Side-chain replacements in a minibinder against a glycosyl transferase domain

A histidine on a beta strand of the target lay at the heart of the site, within reach of both a strand and a helix of the binder. The target was a glycosyl transferase family 1 domain-containing protein from Enterobacterales, and the binder had 64 residues. All structures and binding effects described here were predicted by computation, and none was measured.

Target sequence: MGHAQDMSNLLRLARKMSIHPQAHFLFIGQGDEVELINNLARKWDLNNFTYLPSVKQDAFKFILSEMDVGLFSLSARHSAHNFPGKLLGYMVESLPILGSVNVGNDLLDIVNGNNAGFIHVNGEDDKLYHSAKLLLMDATLRQQMGAGAHTLLKEQFSVHSAAQAIVMRLEASQCA

Starting binder: MSVREALREFLKYLRENYGLRFFAGEDDDDDDDDDEAARMSDEERLRQIQEALERFEARRRRRR

The two are predicted to dock like this:
Amino acid sequence: MGHAQDMSNLLRLARKMSIHPQAHFLFIGQGDEVELINNLARKWDLNNFTYLPSVKQDAFKFILSEMDVGLFSLSARHSAHNFPGKLLGYMVESLPILGSVNVGNDLLDIVNGNNAGFIHVNGEDDKLYHSAKLLLMDATLRQQMGAGAHTLLKEQFSVHSAAQAIVMRLEASQCA
Amino acid sequence: MSVREALREFLKYLRENYGLRFFAGEDDDDDDDDDEAARMSDEERLRQIQEALERFEARRRRRR
Repeated sequence: MGHAQDMSNLLRLARKMSIHPQAHFLFIGQGDEVELINNLARKWDLNNFTYLPSVKQDAFKFILSEMDVGLFSLSARHSAHNFPGKLLGYMVESLPILGSVNVGNDLLDIVNGNNAGFIHVNGEDDKLYHSAKLLLMDATLRQQMGAGAHTLLKEQFSVHSAAQAIVMRLEASQCA
Repeated sequence: MSVREALREFLKYLRENYGLRFFAGEDDDDDDDDDEAARMSDEERLRQIQEALERFEARRRRRR
């Protein structure tokens, strides 16, 4: 059974980042990869990650406001062109996006070209690490790229019904 | 305490007391399984969050 998300890529990143004690990796969910993640973390004696249970969508959106970087990794063989809902969440919360995609995936040009974070090709572990280190060490860069992600959402999706529907519902709920 | 509040306090505690910067990702993007995820009790979620905190604290005590 193929895996749409490459969690081993993200765990390799966490391992490379373990020399930076302020960097902490949070994985949230109940995916098929729970045992793989826990086994690799034990094998590598990782002290810089936490696995948390999934939560309802509204709680997850509030928790994202406490994050510094939004992680994303697609399988190198995954070719479906869907804009992942999790990236929209990162963009709403002004999080810089850090991740990997397969060769030719449009997300690389969309994210990198709009200064919304760093997307690399899956398997380029050294490039991913370097970008993670830049985001870890530079709060101004995180703020700038988070703003880039939020601007990307508003500009690219201002003509899409999803972003407008969200705005309209928020305004309607304030009419009490 | 709600699950959302517990997670927020957990992350705030870690950031304020340990200076952490969080790299966050979702392990699962299957929205079609919301009904099964909704069947997990909030008590079980709170227990798992508490265990994660205890595991984090135990790892920090073992640092050299």

In the starting model, the binder's strand ran between two target strands, making backbone hydrogen bonds to Q22, H24, L26 and I28 on one side and D68, V69 and L71 on the other. The binder's first helix covered target F62, I63 and E66, and its third lay by target N47 and P53. Each design was compared with the reference, the best design up to that point. Replacements always refer to the binder.

Design 1, L7E/F23Y/A24Y, reduced predicted binding. Binder L7 had packed against target L52 and I63, contacts that glutamate lost. The strand slipped by one residue, moving position 23 from a hydrophobic pocket lined by target M17, F25 and L98 to a patch around L64 and M67. Burying less nonpolar surface at position 7 may have contributed, and the start remained the reference.

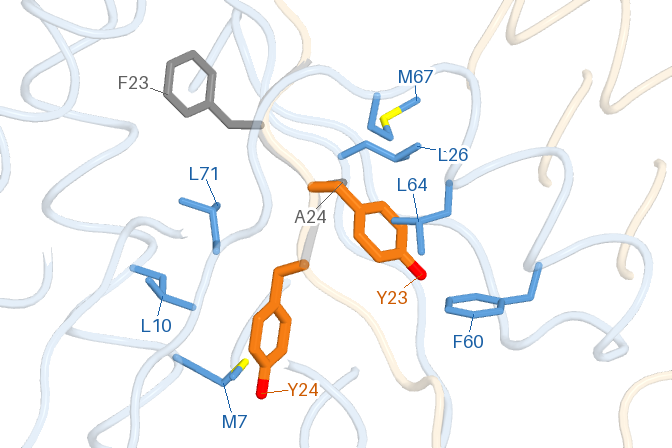
F23Y/A24Y near target M7, L10, L64 and M67, with old side chains gray, new ones orange and target residues blue. In every panel, a dashed line is a polar contact in that particular model; only those that persist from model to model count as bonds in the text.

With R21A/E26L, design 2, predicted affinity was unchanged. Alanine removed a positive charge near target R142, and in a shifted pose the leucine reached target M7, I28, V34 and I37. These apparently suitable contacts brought no net gain.

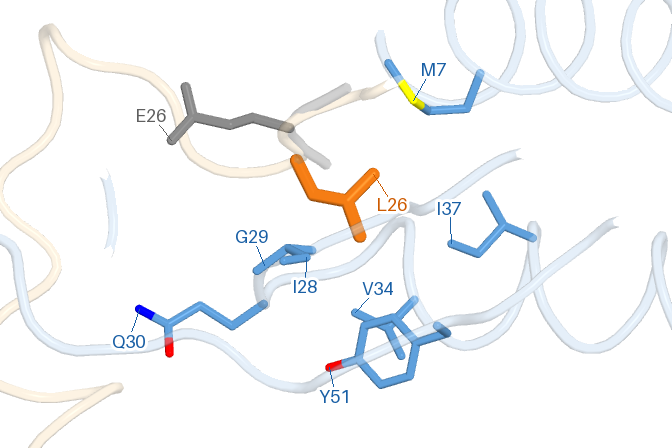
E26L with target M7, I28, V34 and I37.

Design 3, V3L/G19H, also left predicted binding about the same. Binder V3 had only grazed target V55, and leucine found no lasting partner. The pose shifted, and the histidine lay against target Q22, pairing with it through backbone atoms that any side chain would have left available.

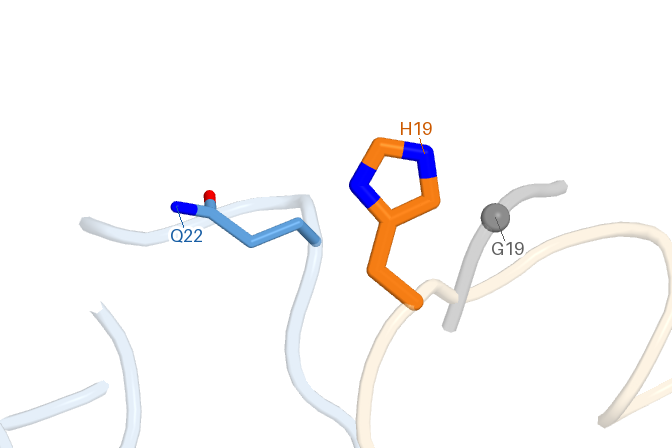
G19H beside target Q22.

M40I/R45Q, design 4, made no appreciable difference to predicted binding. Isoleucine gained a contact with target P53, while glutamine gave up arginine's contact there but kept the hydrogen bond to the backbone of target S54. A neutral donor seemed sufficient for that bond.

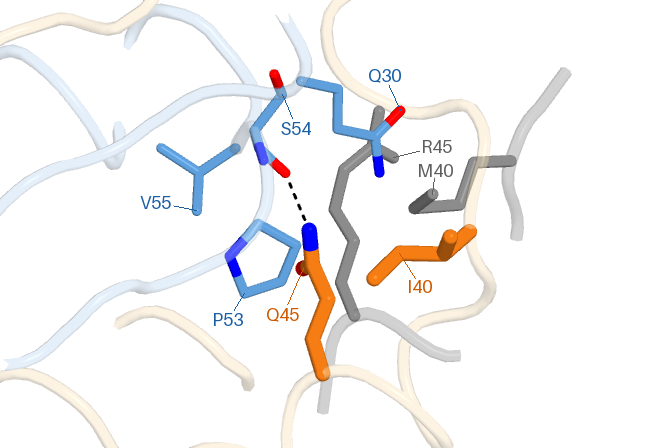
R45Q and M40I near target P53, S54 and V55.

For design 5, L7D/F22T/G25Y, predicted affinity held level. Aspartate lost target L52 and threonine lost the packing against target H24. Tyrosine filled space beside target M7, L10, F27 and L71 and hydrogen-bonded to K86, so gains and losses may have cancelled.

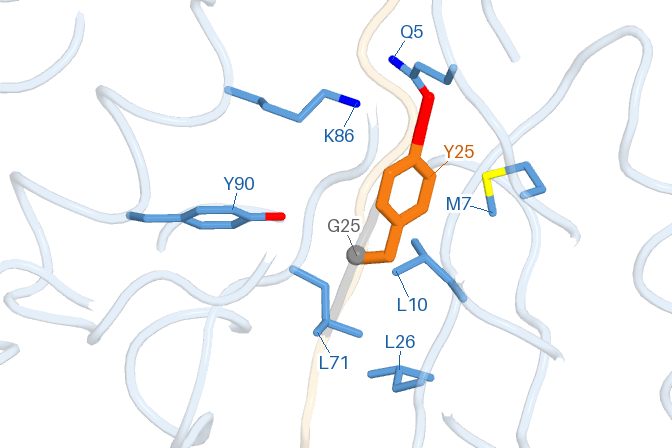
G25Y among target M7, L10, L71 and K86.

Predicted binding was much weaker for design 6, L7T/R15H/R21L. The replaced residues had packed on target I63, bonded to the backbone of E66 and lain against D68, respectively. No reliable complex was obtained, so the loss could not be traced to particular contacts.

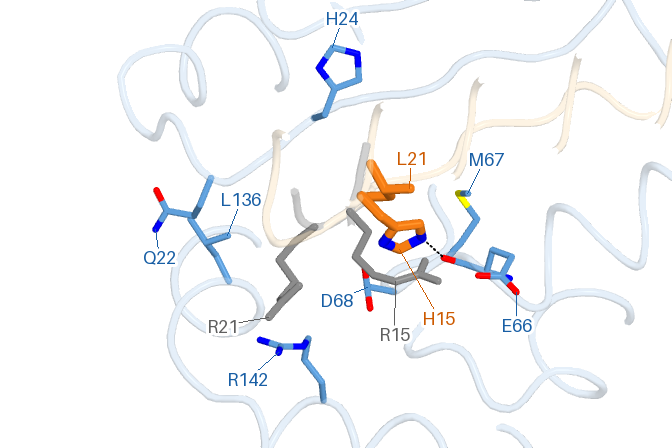
R21L and R15H with target H24, E66, D68 and R142.

Design 7, A24G/D28G, had essentially unchanged predicted binding. Glycine 24 lost alanine's contact with target M67 but kept the backbone bonds to V69 and L71, which probably mattered more. Position 28 hardly met the target in either form.

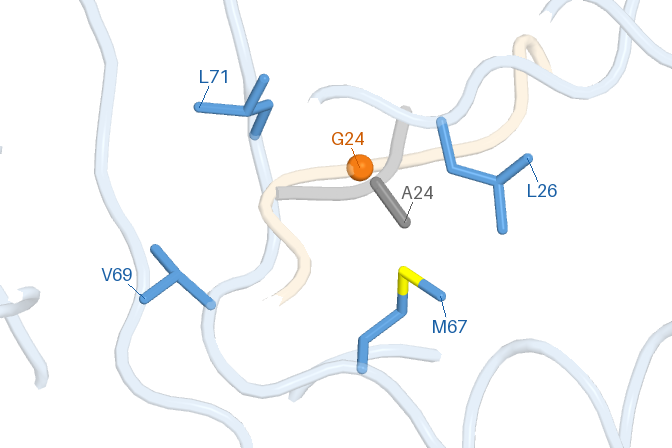
A24G with target M67, V69 and L71.

Predicted affinity decreased in design 8, R4Q/L7E. Glutamine still lay on target A59 and F62, as arginine had, whereas glutamate lost L52 and only brushed I63. A carboxylate probably suited this nonpolar patch poorly, although aspartate had been tolerated alongside other replacements in design 5.

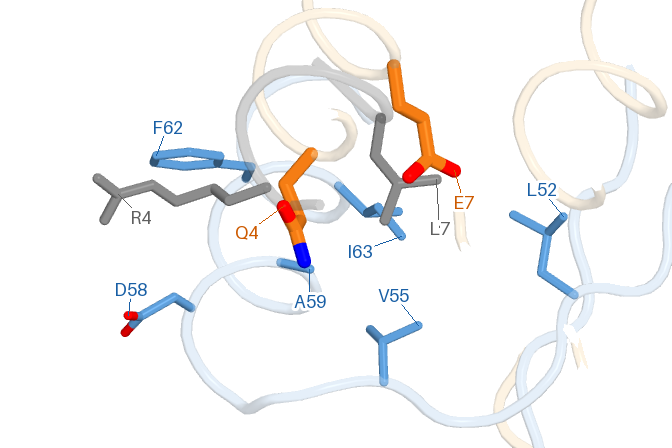
R4Q/L7E near target L52, A59, F62 and I63.

F23Y/E26P/D27E, design 9, neither raised nor lowered predicted affinity. The pose shifted and tyrosine again settled by target L64, M67 and Y90. Proline touched target I28, and glutamate exchanged the aspartate's hydrogen bonds to target G31 and Y51 for one to H3. F23Y was thus not necessarily responsible for the decrease in design 1.

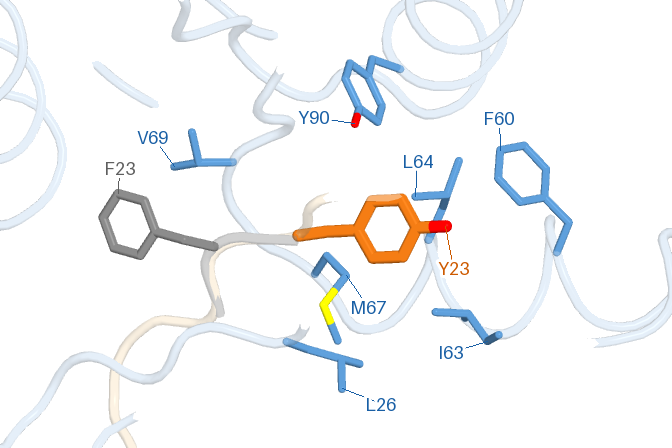
F23Y among target F60, L64, M67 and Y90.

Design 10, R21L/A24V/D29Q, matched the reference in predicted binding. The strand slipped, bringing the leucine onto target M67 and the valine against M7, L10, F27 and L71, while position 29 stayed clear of the target. R21L, also present in design 6, therefore did not by itself prevent a modelled complex.

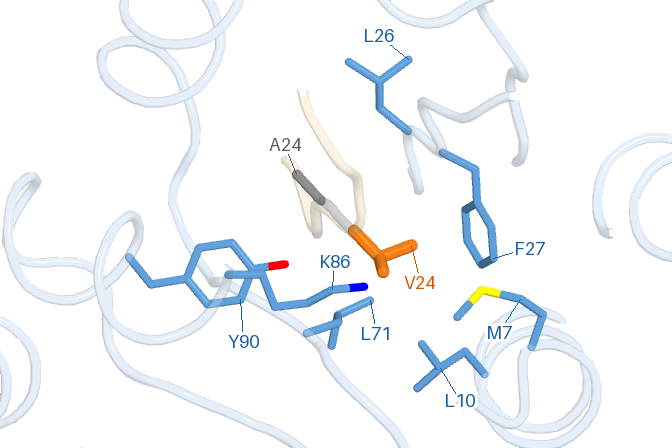
A24V with target M7, L10, F27 and L71.

Predicted binding was unchanged in design 11, F23A/D27N. Alanine moved onto target M67, and asparagine left target Y51 for Q57 and F60. Removing a well-buried phenylalanine cost surprisingly little, perhaps because the shifted strand could put a neighboring residue in its pocket.

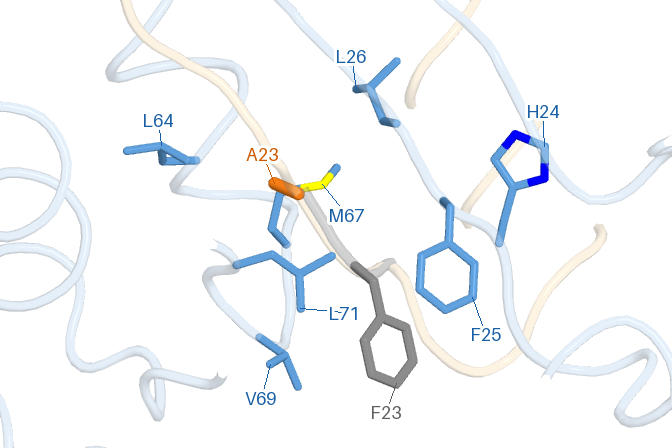
F23A near target L64, M67, V69 and L71.

R8S/Q48E, design 12, left predicted affinity where it was. Serine rested on target F62, which arginine had scarcely reached, and glutamate lay on target P53 as glutamine had. Neither contact appeared to depend on charge.

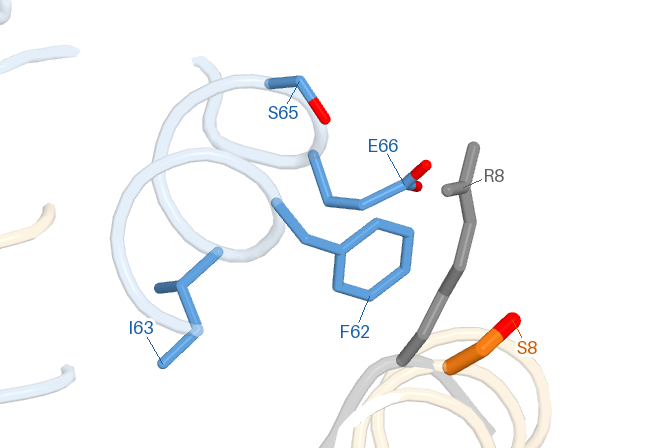
R8S beside target F62, I63 and E66.

Design 13, R4K/R15F/D29Y, sharply reduced predicted binding. Phenylalanine could not donate the side-chain hydrogen bond that binder R15 had made to target E66. Binder R4 had covered target A59 and F62, and D29 had no stable contact. The variant could not be placed with confidence, leaving the cause uncertain.

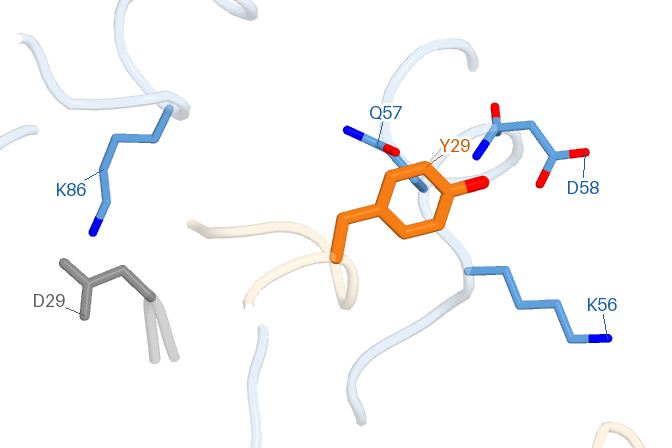
D29Y, laid onto the reference pose, near target K56, Q57, D58 and K86.

With R15H/A24G/R60Q, design 14, predicted binding was weaker. Histidine still hydrogen-bonded to target E66, glycine moved across to pair with target L26 and I28, and position 60 remained marginal. In this shifted pose binder R4 lost target A59 and F62, but the contacts did not clearly explain the decrease.

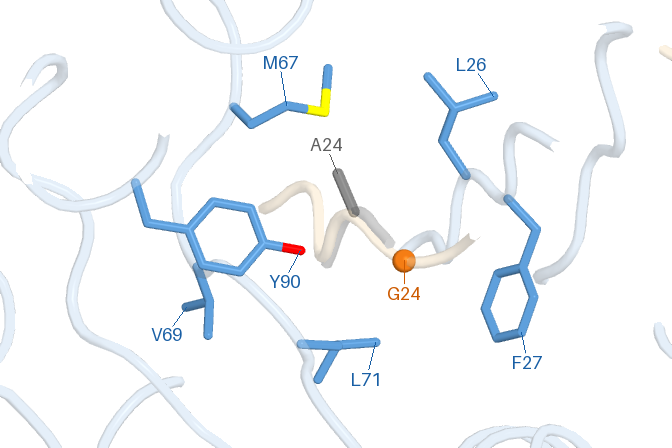
A24G with target L26, F27, V69 and L71.

Design 15, F23V/F56V, greatly improved predicted binding and became the reference. The strand slipped by one residue: V23 packed on target L64 and M67 and paired with V69 and L71, while binder F22 took over the hydrophobic pocket. V56 largely withdrew from target H24, and binder F10 and L14 gained contacts with target L26 and H24, respectively.

Similar shifts had occurred without benefit, so the shift alone was no explanation. Valine favors strands and may have fitted the new position better than alanine or tyrosine, but its effect was not separated from that of F56V.

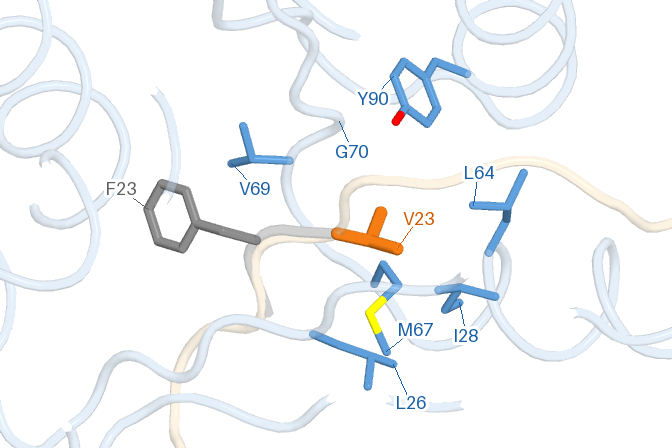
F23V among target L64, M67, V69 and Y90.

Against this reference, predicted affinity decreased for design 16, R4I/R60W. Isoleucine touched target A59 instead of F62, and tryptophan, replacing an arginine that skimmed target P21, found no stable partner. Binder R63 also lost its hydrogen bond to target N47. The added hydrophobic surface apparently had little to bury against.

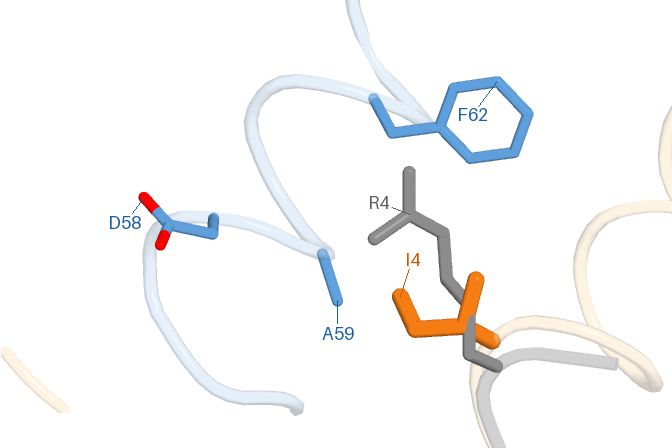
R4I beside target D58, A59 and F62.

Y18T/R45W, design 17, gave far weaker predicted binding. Threonine kept target H24 but lost the tyrosine's contact with Q22. Tryptophan lay on target P53 and V55 without the hydrogen bond to S54 that both arginine and glutamine had made. Binder F10 and I49 also lost their contacts with target L26 and L52, suggesting a wider loosening.

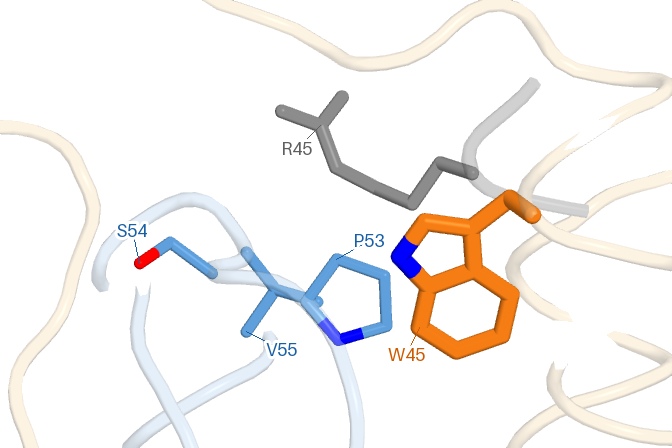
R45W with target P53, S54 and V55.

Predicted affinity fell steeply in design 18, R21Y/F22V/I49F. In the reference, binder R21 formed a salt bridge with target D68, F22 filled the pocket and I49 packed on target L52. Tyrosine lacked the charge and valine may have been too short for the pocket, but no dependable pose emerged to support either inference.

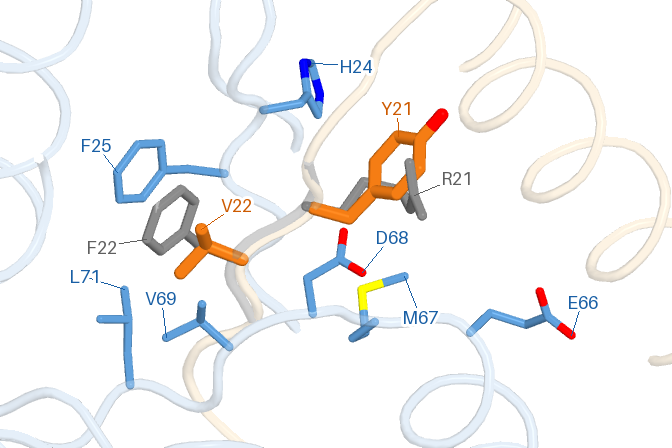
F22V and R21Y near target F25, D68, V69 and L71.

Design 19, L20F/F22L/R59L, improved predicted binding and was carried forward. Phenylalanine 20 kept the leucine's contacts with target D68, L136 and R142 and added M17, A23, V69 and L135. The smaller L22 gave up target M17 and A23 but retained F25, V69 and L71, so the two residues appeared to share the pocket. L59 stayed on target N47 while losing a hydrogen bond to L46. No single replacement could be credited.

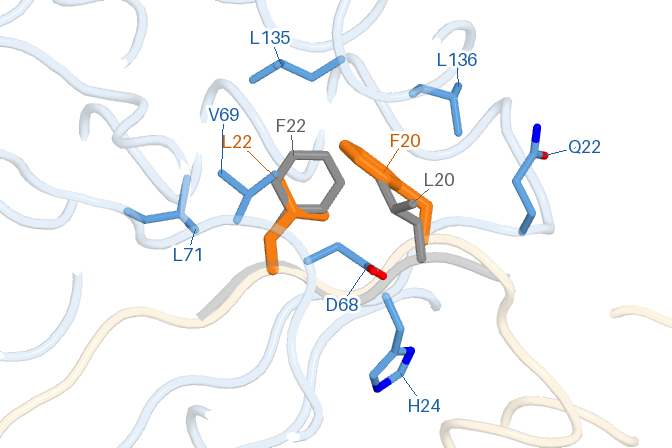
L20F/F22L with target H24, V69, L71, L135 and L136.

The best design overall was design 19, carrying L20F/F22L/F23V/F56V/R59L. Its modelled interface was confident, and its predicted binding was far stronger than that of the start.

Final binder: MSVREALREFLKYLRENYGFRLVAGEDDDDDDDDDEAARMSDEERLRQIQEALERVEALRRRRR

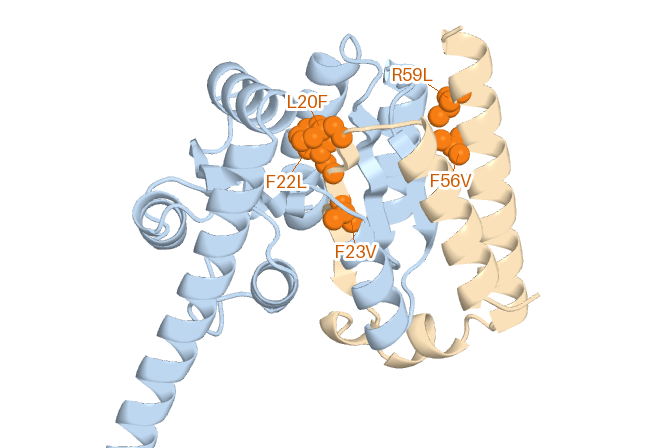
The final complex, with the target pale blue, the binder pale orange and side chains that differ from the start shown as orange spheres.

Overall, the predictions favored a binder strand at positions 20 to 24, hydrogen-bonded to the target on both edges. The preferred combination had an aromatic residue at 20 and leucine at 22 in the hydrophobic pocket, arginine at 21 facing target D68, and valine at 23 against target L64 and M67. Around the strand, they favored nonpolar side chains at binder positions 7, 10, 11, 14 and 49, arginine at 4 and 15 near target F62 and E66, tyrosine at 18, and a flexible hydrogen-bond donor at 45.

Replacements to avoid, on the evidence of combined changes only, were glutamate at 7, bulky aromatics in place of the arginines at 15, 21, 45 and 60, and shortening position 22 to valine once it faced the pocket. Additional contacts alone often left predicted affinity unchanged, and each strand side chain had to be judged by where it sat after any shift.